The binder, a nanobody, covers a patch of the small ribosomal subunit protein bS16 from Pseudomonadota where a strand runs into a helix, beside the end of another helix and its adjoining loop. All structures and binding outcomes here are computed, not measured.

Target: MAVKIRLARSGGRKKLPFYSVVAADSRMPRDGRFLEKLGYYNPTESFGAQRINLDAEAITKWLEKGAQPSETLQKIFIKEGIGSKKQIAKWTKSIEAKGAIAKAKKEAEEAKKAAEAAAEAAE

Starting nanobody: QVQLQESGGGLVQAGGSLTLSCAVSGLTFSVADFGWFRQAPGKEREFVAAIKRNGGKTYYTDSVKGRFTISRDNAKNTVFLQMNSLKPEDTAVYYCAANNRIYLYGPDFGARFRYWGQGTQVTVSS

Predicted structure:
């Protein structure tokens, strides 16, 4: 029914994550079969093109068919200009909204800690 | 098959201008990054300029900043290098290059180009 573009754990090396990037049917288990391998993502490497290597042409074809990328991939696609203007705008708005919620939570925690410290000092 | 065909090279006097063109076929132009490289006799091939798919952001080696402009025309599947204020040091074979993969990092903006043209000679006389 729906196709996702997502990370799939594929490097079985102990403690070093290595991911394939795949187009997959959303109804399949995350460890199940995928429709197409689109590249790889190695978050443990710093400074180098080898950290991510994705097939922009294949990804674009899946996005045109309505495939839904994970948030991690949405951030990359926004930066690289992959996707339609409407898709990029939608992903950007969603990411910004999630960031605003996270910022508000952090500010509330800091305000609570400050209030607790102030109350303790008044005693 | 991906093909990159350069044109527009030639002989020009110092201080002059040339426009190089690169006709691209065999890949989806809009999702590719492009670059220009050059190789002078006896030297290693060096990066000149690159243009990204996203918004057409451009990058230049220091020796050509302010003199060279890379551009792309998605309707014509063509990449351009406008070269102004040419110097004898710019004499080289100029290569068009293309890449249709996404890389997160590259310390050299052009280090990861997968497809190359045959090159066009640019000669700048003093």
């Amino acid at each position: 029914m729906a196709v996702k573009i997502r990370l799939a754990r594929s490097g079985g090396r102990k403690k070093l994550p290595f991911y394939s990037v795949v187009a997959a049917d959303s109804r399949m288990p995350r460890d199940g079969r995928f429709l197409e391998k689109l590249g790889y993502y190695n978050p443990t490497e710093s400074f180098g093109a080898q950290r991510i290597n994705l097939d922009a042409e294949a990804i674009t074809k899946w996005l045109e068919k309505g495939a839904q990328p994970s948030e991690t991939l949405q951030k990359i696609f926004i930066k690289e200009g992959i996707g339609s203007k409407k898709q990029i705008a939608k992903w950007t708005k969603s990411i910004e909204a999630k960031g605003a919620i996270a910022k508000a939570k952090k500010e509330a925690e800091e305000a609570k800690k400050a209030a607790e410290a102030a109350a303790e000092a008044a005693e | 098959q991906v093909q990159l065909q350069e044109s527009g090279g030639g002989l020009v006097q110092a201080g002059g201008s040339l426009t190089l063109s690169c006709a691209v076929s065999g890949l989806t132009f809009s999702v590719a990054d492009f670059g220009w490289f050059r190789q002078a006799p006896g030297k290693e091939r060096e990066f000149v300029a690159a243009i990204k798919r996203n918004g057409g952001k451009t990058y230049y080696t220091d020796s050509v900043k302010g003199r060279f402009t890379i551009s792309r025309d998605n309707a014509k599947n063509t990449v351009f290098l406008q070269m102004n204020s040419l110097k004898p040091e710019d004499t080289a074979v100029y290569y068009c290059a293309a890449n249709n993969r996404i890389y997160l990092y590259g310390p050299d903006f052009g280090a990861r180009f997968r497809y190359w043209g045959q090159g066009t000679q640019v000669t700048v006389s003093s």

Numbering is sequential along each chain, rather than by an antibody scheme. Initially, the binder's CDR3 loop lies along target residues Arg51 to Ala56, CDR1 meets the helix bearing Glu57, and CDR2 reaches target Glu80. Every substitution is in the binder and is judged against the running best.

## Trial 1: Position 112

Arg112, in CDR3, has no steady contact with the target. Would Arg112→Gly hurt the binder's grip?

Result: No, predicted binding improves, and this becomes the running best. Gly112 makes no steady contact either. Binder Ile102 gains target Ile52, while binder Tyr105 leaves target Arg51. The contacts offer no clear explanation, though glycine may let the loop settle differently.

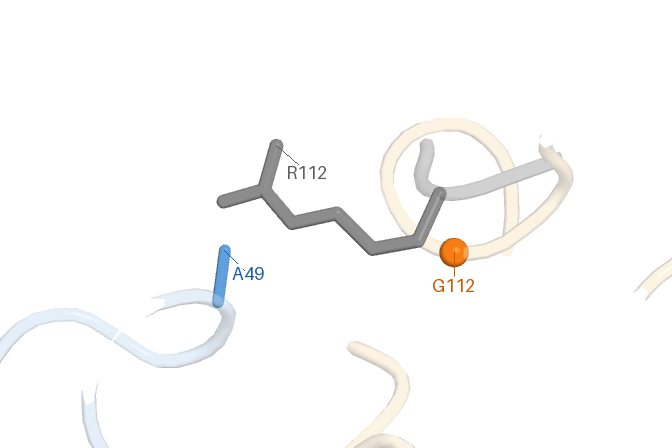
Arg112→Gly with target Ala49; in all close-ups the old side chain is gray, the new one orange and target residues blue. These views use one predicted model apiece and draw its polar contacts as dashes; the text counts only contacts that most of the models share.

## Trial 2: Positions 102 and 104

In CDR3, Ile102 rests against target Ile52, Leu54, Ile76, Phe77, Glu80 and Ile82, and shares a backbone hydrogen bond with Leu54. Binder Leu104 touches target Arg51 and Ile52. Is binding impaired by Ile102→Leu/Leu104→Ser?

Result: Yes, it is predicted to weaken, so the pair is discarded. Leu102 trades target Ile52 and Ile76 for Ala56, and Ser104 hydrogen-bonds to the target Ile52 backbone. Binder Thr28 loses its backbone bond to target Glu57, and binder Arg101 its salt bridge to target Asp55. Leucine may fit this hydrophobic patch less well, but neither substitution is isolated.

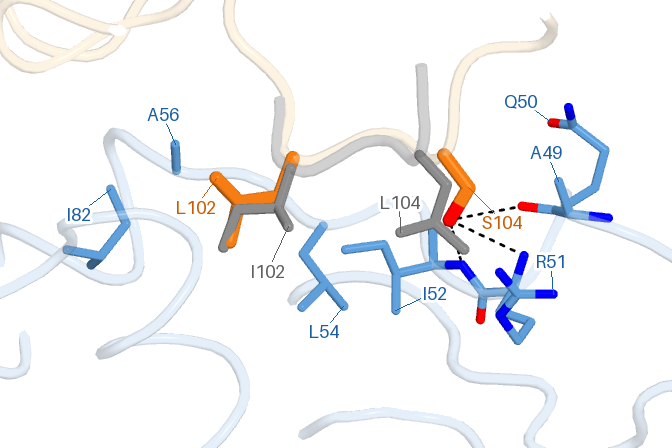
Ile102→Leu/Leu104→Ser with target Arg51, Ile52, Leu54 and Ile82.

## Trial 3: Positions 101 and 104

Arg101, in CDR3, lies along target Asn53, Leu54 and Asp55, hydrogen-bonding to Asn53 and forming a salt bridge with Asp55. Binder Leu104 still touches target Arg51 and Ile52. Would passing over Arg101→Ile/Leu104→Pro mean missing a better binder?

Result: No, predicted binding falls sharply, and the model cannot place the binder reliably. Isoleucine cannot make arginine's polar bonds, and proline restricts the backbone, so either could contribute.

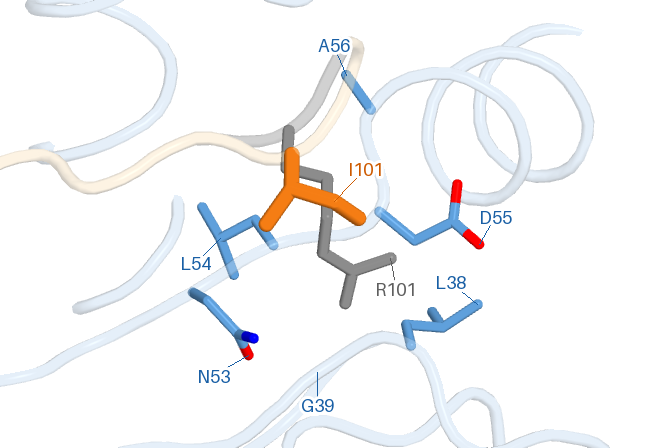
Arg101→Ile with target Asn53, Leu54 and Asp55.

## Trial 4: Positions 28 and 104

Thr28, in CDR1, touches target Glu57 and hydrogen-bonds to it through both side chain and backbone. Binder Leu104 lies against target Arg51 and Ile52. Would Thr28→Asn/Leu104→Thr loosen the binder's hold?

Result: No, the modelled hold improves, and both substitutions join the running best. Asn28 keeps the contact and backbone bond with target Glu57. Thr104 forms two hydrogen bonds to the target Ile52 backbone, although binder Arg101 loses its salt bridge. A small polar residue may suit the strand's edge, but credit cannot be divided between the substitutions.

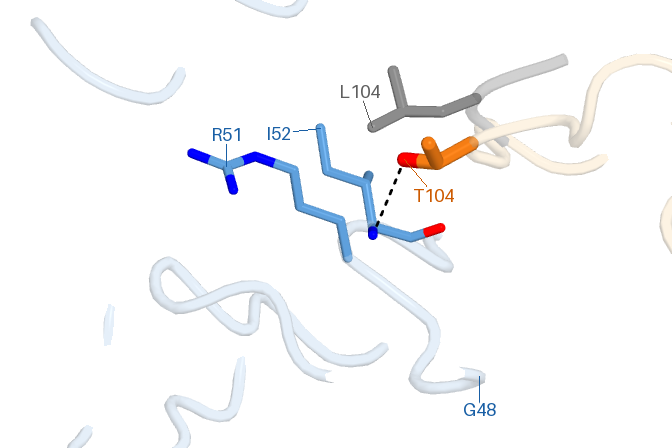
Leu104→Thr with target Gly48, Arg51 and Ile52.

## Trial 5: Positions 28 and 101

Binder Asn28 holds target Glu57 through a backbone bond, and binder Arg101 hydrogen-bonds to target Asn53. Does Asn28→Thr/Arg101→Ile impair binding?

Result: Yes, severely in the prediction, and the running best stands. Thr28 bonds to target Glu57 through its side chain instead. Ile101 still touches target Asn53, Leu54 and Asp55 but makes no hydrogen bond, and binder Thr104 loses one bond to target Ile52. The combined loss of polar contacts may explain the decline.

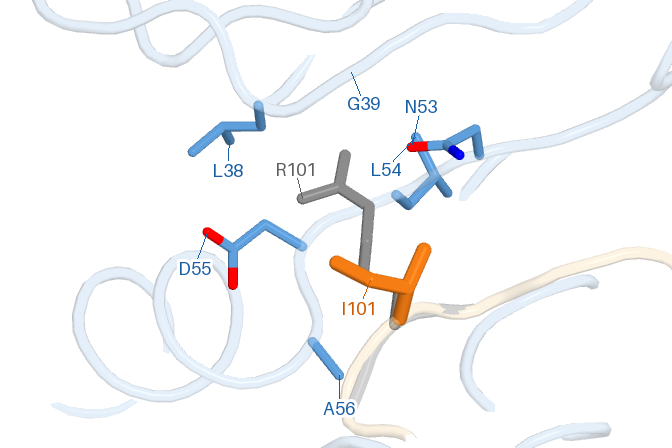
Arg101→Ile with target Asn53, Leu54 and Asp55.

## Trial 6: Positions 101 and 103

Binder Arg101 and its CDR3 neighbour Tyr103 both touch target Asn53, the arginine with a hydrogen bond. Would skipping Arg101→Lys/Tyr103→Glu overlook a better binder?

Result: No, expected binding is far weaker, with no dependable bound arrangement. Lysine keeps the charge but has fewer hydrogen-bond donors, while glutamate adds negative charge in the region of target Asp55. Either might be responsible.

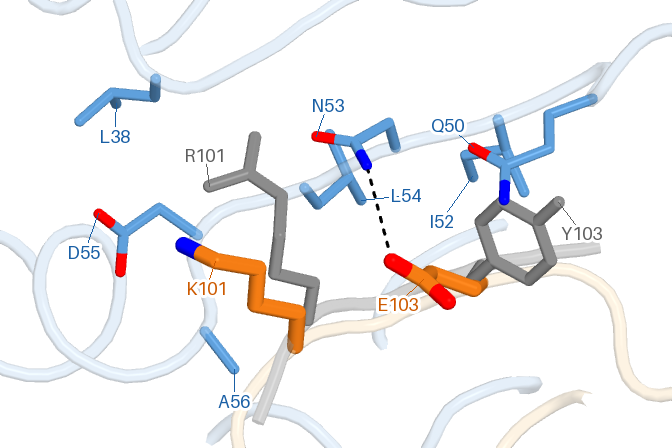
Arg101→Lys/Tyr103→Glu with target Asn53, Leu54 and Asp55.

## Trial 7: Position 53

The binder's Arg53, in CDR2, forms a salt bridge with target Glu80 and leans on target Ile82. Would Arg53→Asn hurt its grip?

Result: Yes, predicted binding drops steeply, and the binder's placement becomes uncertain. Asparagine is shorter and neutral, so it probably cannot replace arginine's reach and charge. Arg53 stays.

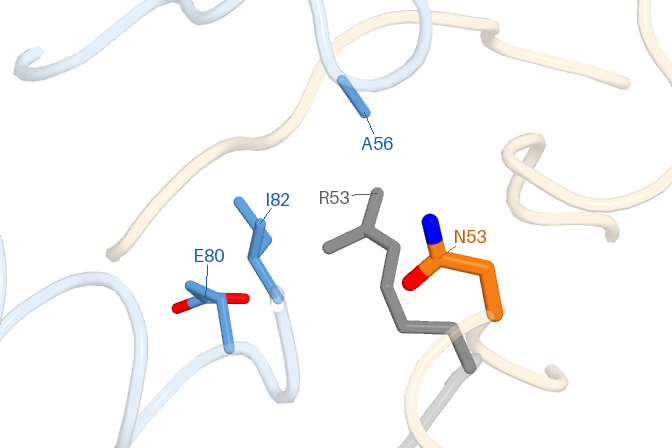
Arg53→Asn with target Ala56, Glu80 and Ile82.

## Trial 8: Position 31

Val31, in CDR1, nestles against target Ala56, Glu57 and Ile82. Is binding impaired by Val31→Thr?

Result: Yes, the computed loss is large, and valine is retained. Thr31 touches only target Ile82, and binder Asn100 loses its hydrogen bond to target Glu57. Threonine has nearly valine's shape, so swapping a methyl for a hydroxyl probably puts polarity where nonpolar contact is preferred.

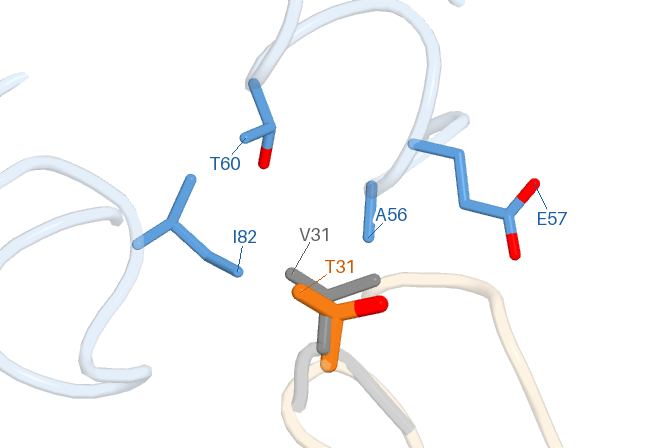
Val31→Thr with target Ala56, Glu57, Thr60 and Ile82.

## Trial 9: Position 103

Binder Tyr103 rests against target Asn53. Would leaving out Tyr103→Thr mean missing a better binder?

Result: Yes, it is predicted to bind better and becomes the running best. Thr103 keeps the contact, and binder Arg101 regains its salt bridge with target Asp55, while binder Thr104 loses both bonds to target Ile52. The ring appears unnecessary, and a smaller neighbour may help Arg101 settle.

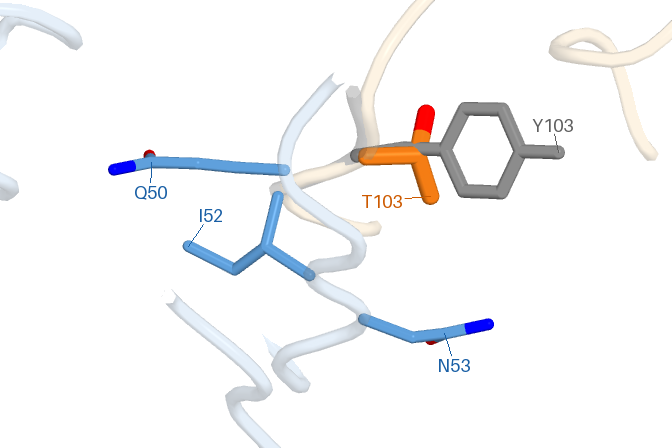
Tyr103→Thr with target Gln50, Ile52 and Asn53.

## Trial 10: Position 102

Binder Ile102 now contacts target Ile52, Leu54, Phe77, Glu80 and Ile82, with its backbone bonded to Leu54. Would Ile102→Ala weaken the binder's hold?

Result: Yes, greatly according to the model, so isoleucine stays. Ala102 keeps the backbone bond but touches only target Leu54 and Glu80. Binder Asn100 leaves target Glu57, and binder Thr104's renewed bonds to target Ile52 do not compensate. A lone methyl probably leaves the hydrophobic patch underfilled.

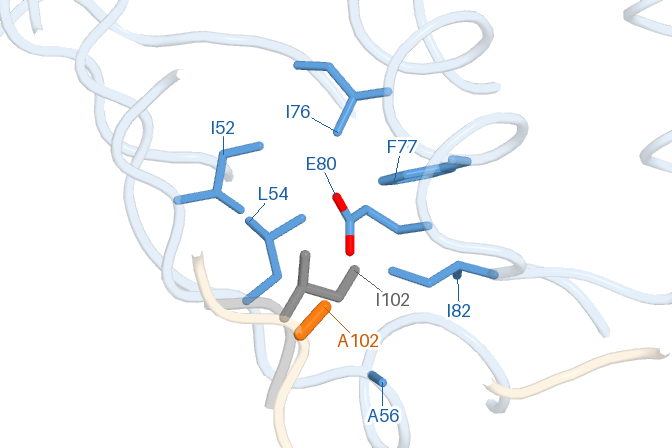
Ile102→Ala with target Ile52, Leu54, Phe77 and Ile82.

## Trial 11: Position 53

Binder Arg53 still pairs with target Glu80 and touches target Ile82. Does Arg53→Tyr impair binding?

Result: Yes, predicted binding is much poorer, and no convincing complex emerges. Tyrosine offers bulk and a hydroxyl but no positive charge, suggesting that size alone is insufficient here.

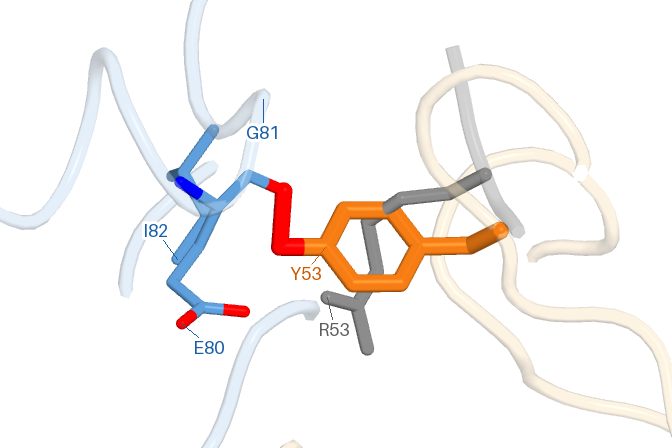
Arg53→Tyr with target Glu80, Gly81 and Ile82.

## Trial 12: Position 53

Binder Arg53 remains in place against target Glu80 and Ile82. Would setting aside Arg53→Ala cost us a better binder?

Result: No, modelled binding declines sharply, again without a reliable placement. Small, polar and aromatic replacements all fare poorly, which points to the salt bridge that none can form.

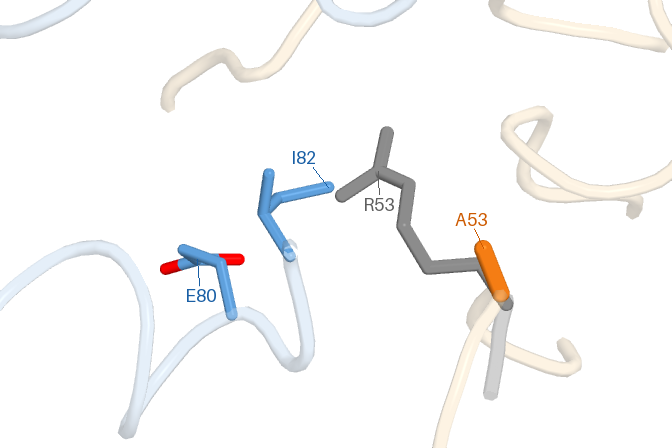
Arg53→Ala with target Glu80 and Ile82.

## Trial 13: Position 101

Binder Arg101 has both its hydrogen bond to target Asn53 and its salt bridge to target Asp55. Would Arg101→Ile alone hurt the grip?

Result: Yes, predicted binding weakens, and arginine stays. Ile101 touches the same stretch of strand but makes neither bond. Binder Ile102 trades target Phe77 for Ala56, and binder Thr103 leaves target Asn53. Arginine's polar tip seems to matter and may also steady its neighbours.

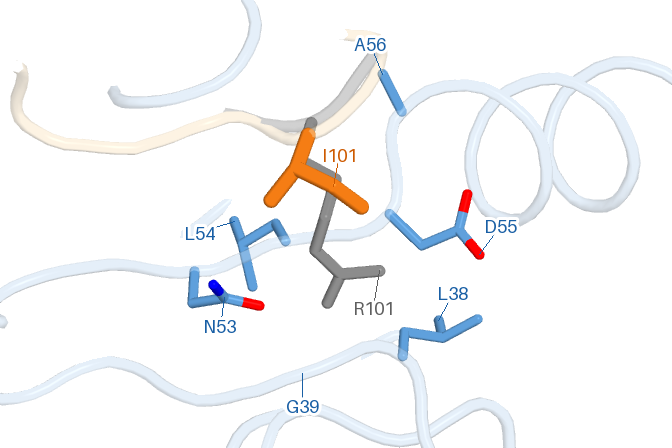
Arg101→Ile with target Asn53, Leu54 and Asp55.

## Trial 14: Positions 101 and 104

Binder Arg101 bonds to target Asn53 and Asp55, while binder Thr104 only grazes target Gln50, Arg51 and Ile52. Is binding impaired by Arg101→Ile/Thr104→Pro?

Result: Yes, the predicted decline is large, and the pair is discarded. Pro104 contacts target Ala49, Arg51 and Ile52, but Ile101 again lacks the polar bonds, and the contacts with target Phe77 and between binder Thr103 and target Asn53 disappear. Since Arg101→Ile alone costs less, proline probably adds a penalty, perhaps by constraining the loop.

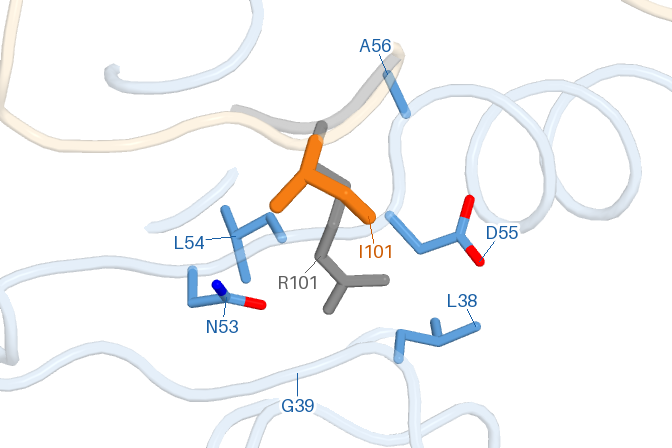
Arg101→Ile with target Asn53, Leu54 and Asp55.

## Trial 15: Position 27

Leu27, in CDR1, just brushes target Glu57. Would passing over Leu27→His mean missing a better binder?

Result: No, expected binding declines, and leucine stays. His27 makes fuller contact with target Glu57, but binder Asn100 no longer rests against that residue. The new contact may come at the expense of a more useful one.

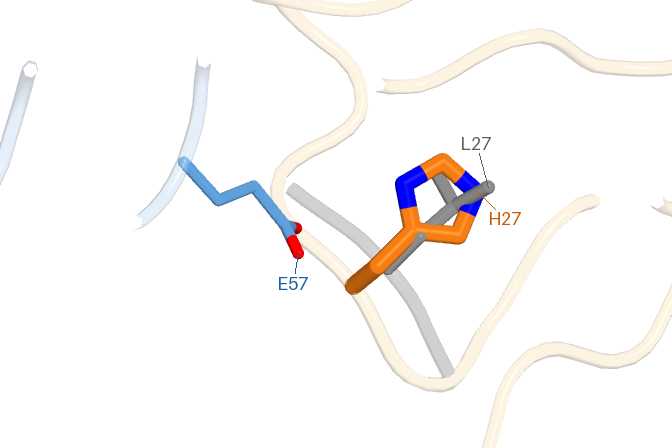
Leu27→His with target Glu57.

## What the target favors

The best design overall comes from trial 9 and carries Thr28→Asn/Tyr103→Thr/Leu104→Thr/Arg112→Gly. It is predicted to bind far better than the starting nanobody, with moderate confidence in the interface.

Final nanobody: QVQLQESGGGLVQAGGSLTLSCAVSGLNFSVADFGWFRQAPGKEREFVAAIKRNGGKTYYTDSVKGRFTISRDNAKNTVFLQMNSLKPEDTAVYYCAANNRITTYGPDFGAGFRYWGQGTQVTVSS

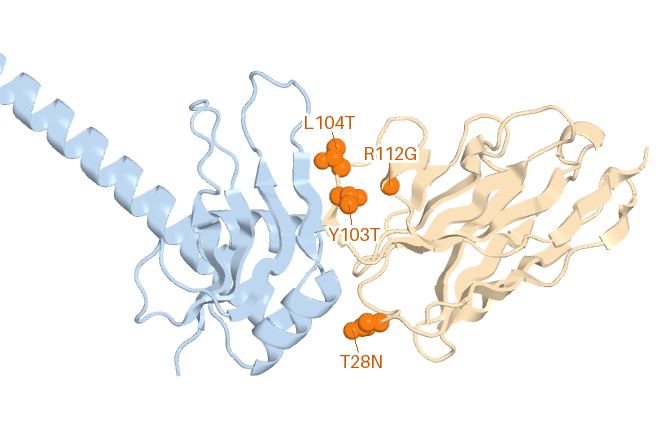
The whole final complex, with the target pale blue, the binder pale orange and side chains that differ from the start as orange spheres.

The predictions favor hydrophobic contact flanked by charge pairs. Binder position 102 suits isoleucine, reaching target Ile52, Leu54, Phe77 and Ile82, and position 31 suits nonpolar valine against target Ala56, Thr60 and Ile82. Arginine is favored at binder position 53, joining binder Lys52 at target Glu80, and at position 101, facing target Asn53 and Asp55. Binder Asn28 and Asn100 supply hydrogen bonds to target Glu57. Threonine suffices at binder positions 103 and 104, and glycine is favored over arginine at 112.

The predictions argue against removing the charge at binder positions 53 or 101, shrinking Ile102, making position 31 polar, and placing histidine at 27 or, probably, proline at 104.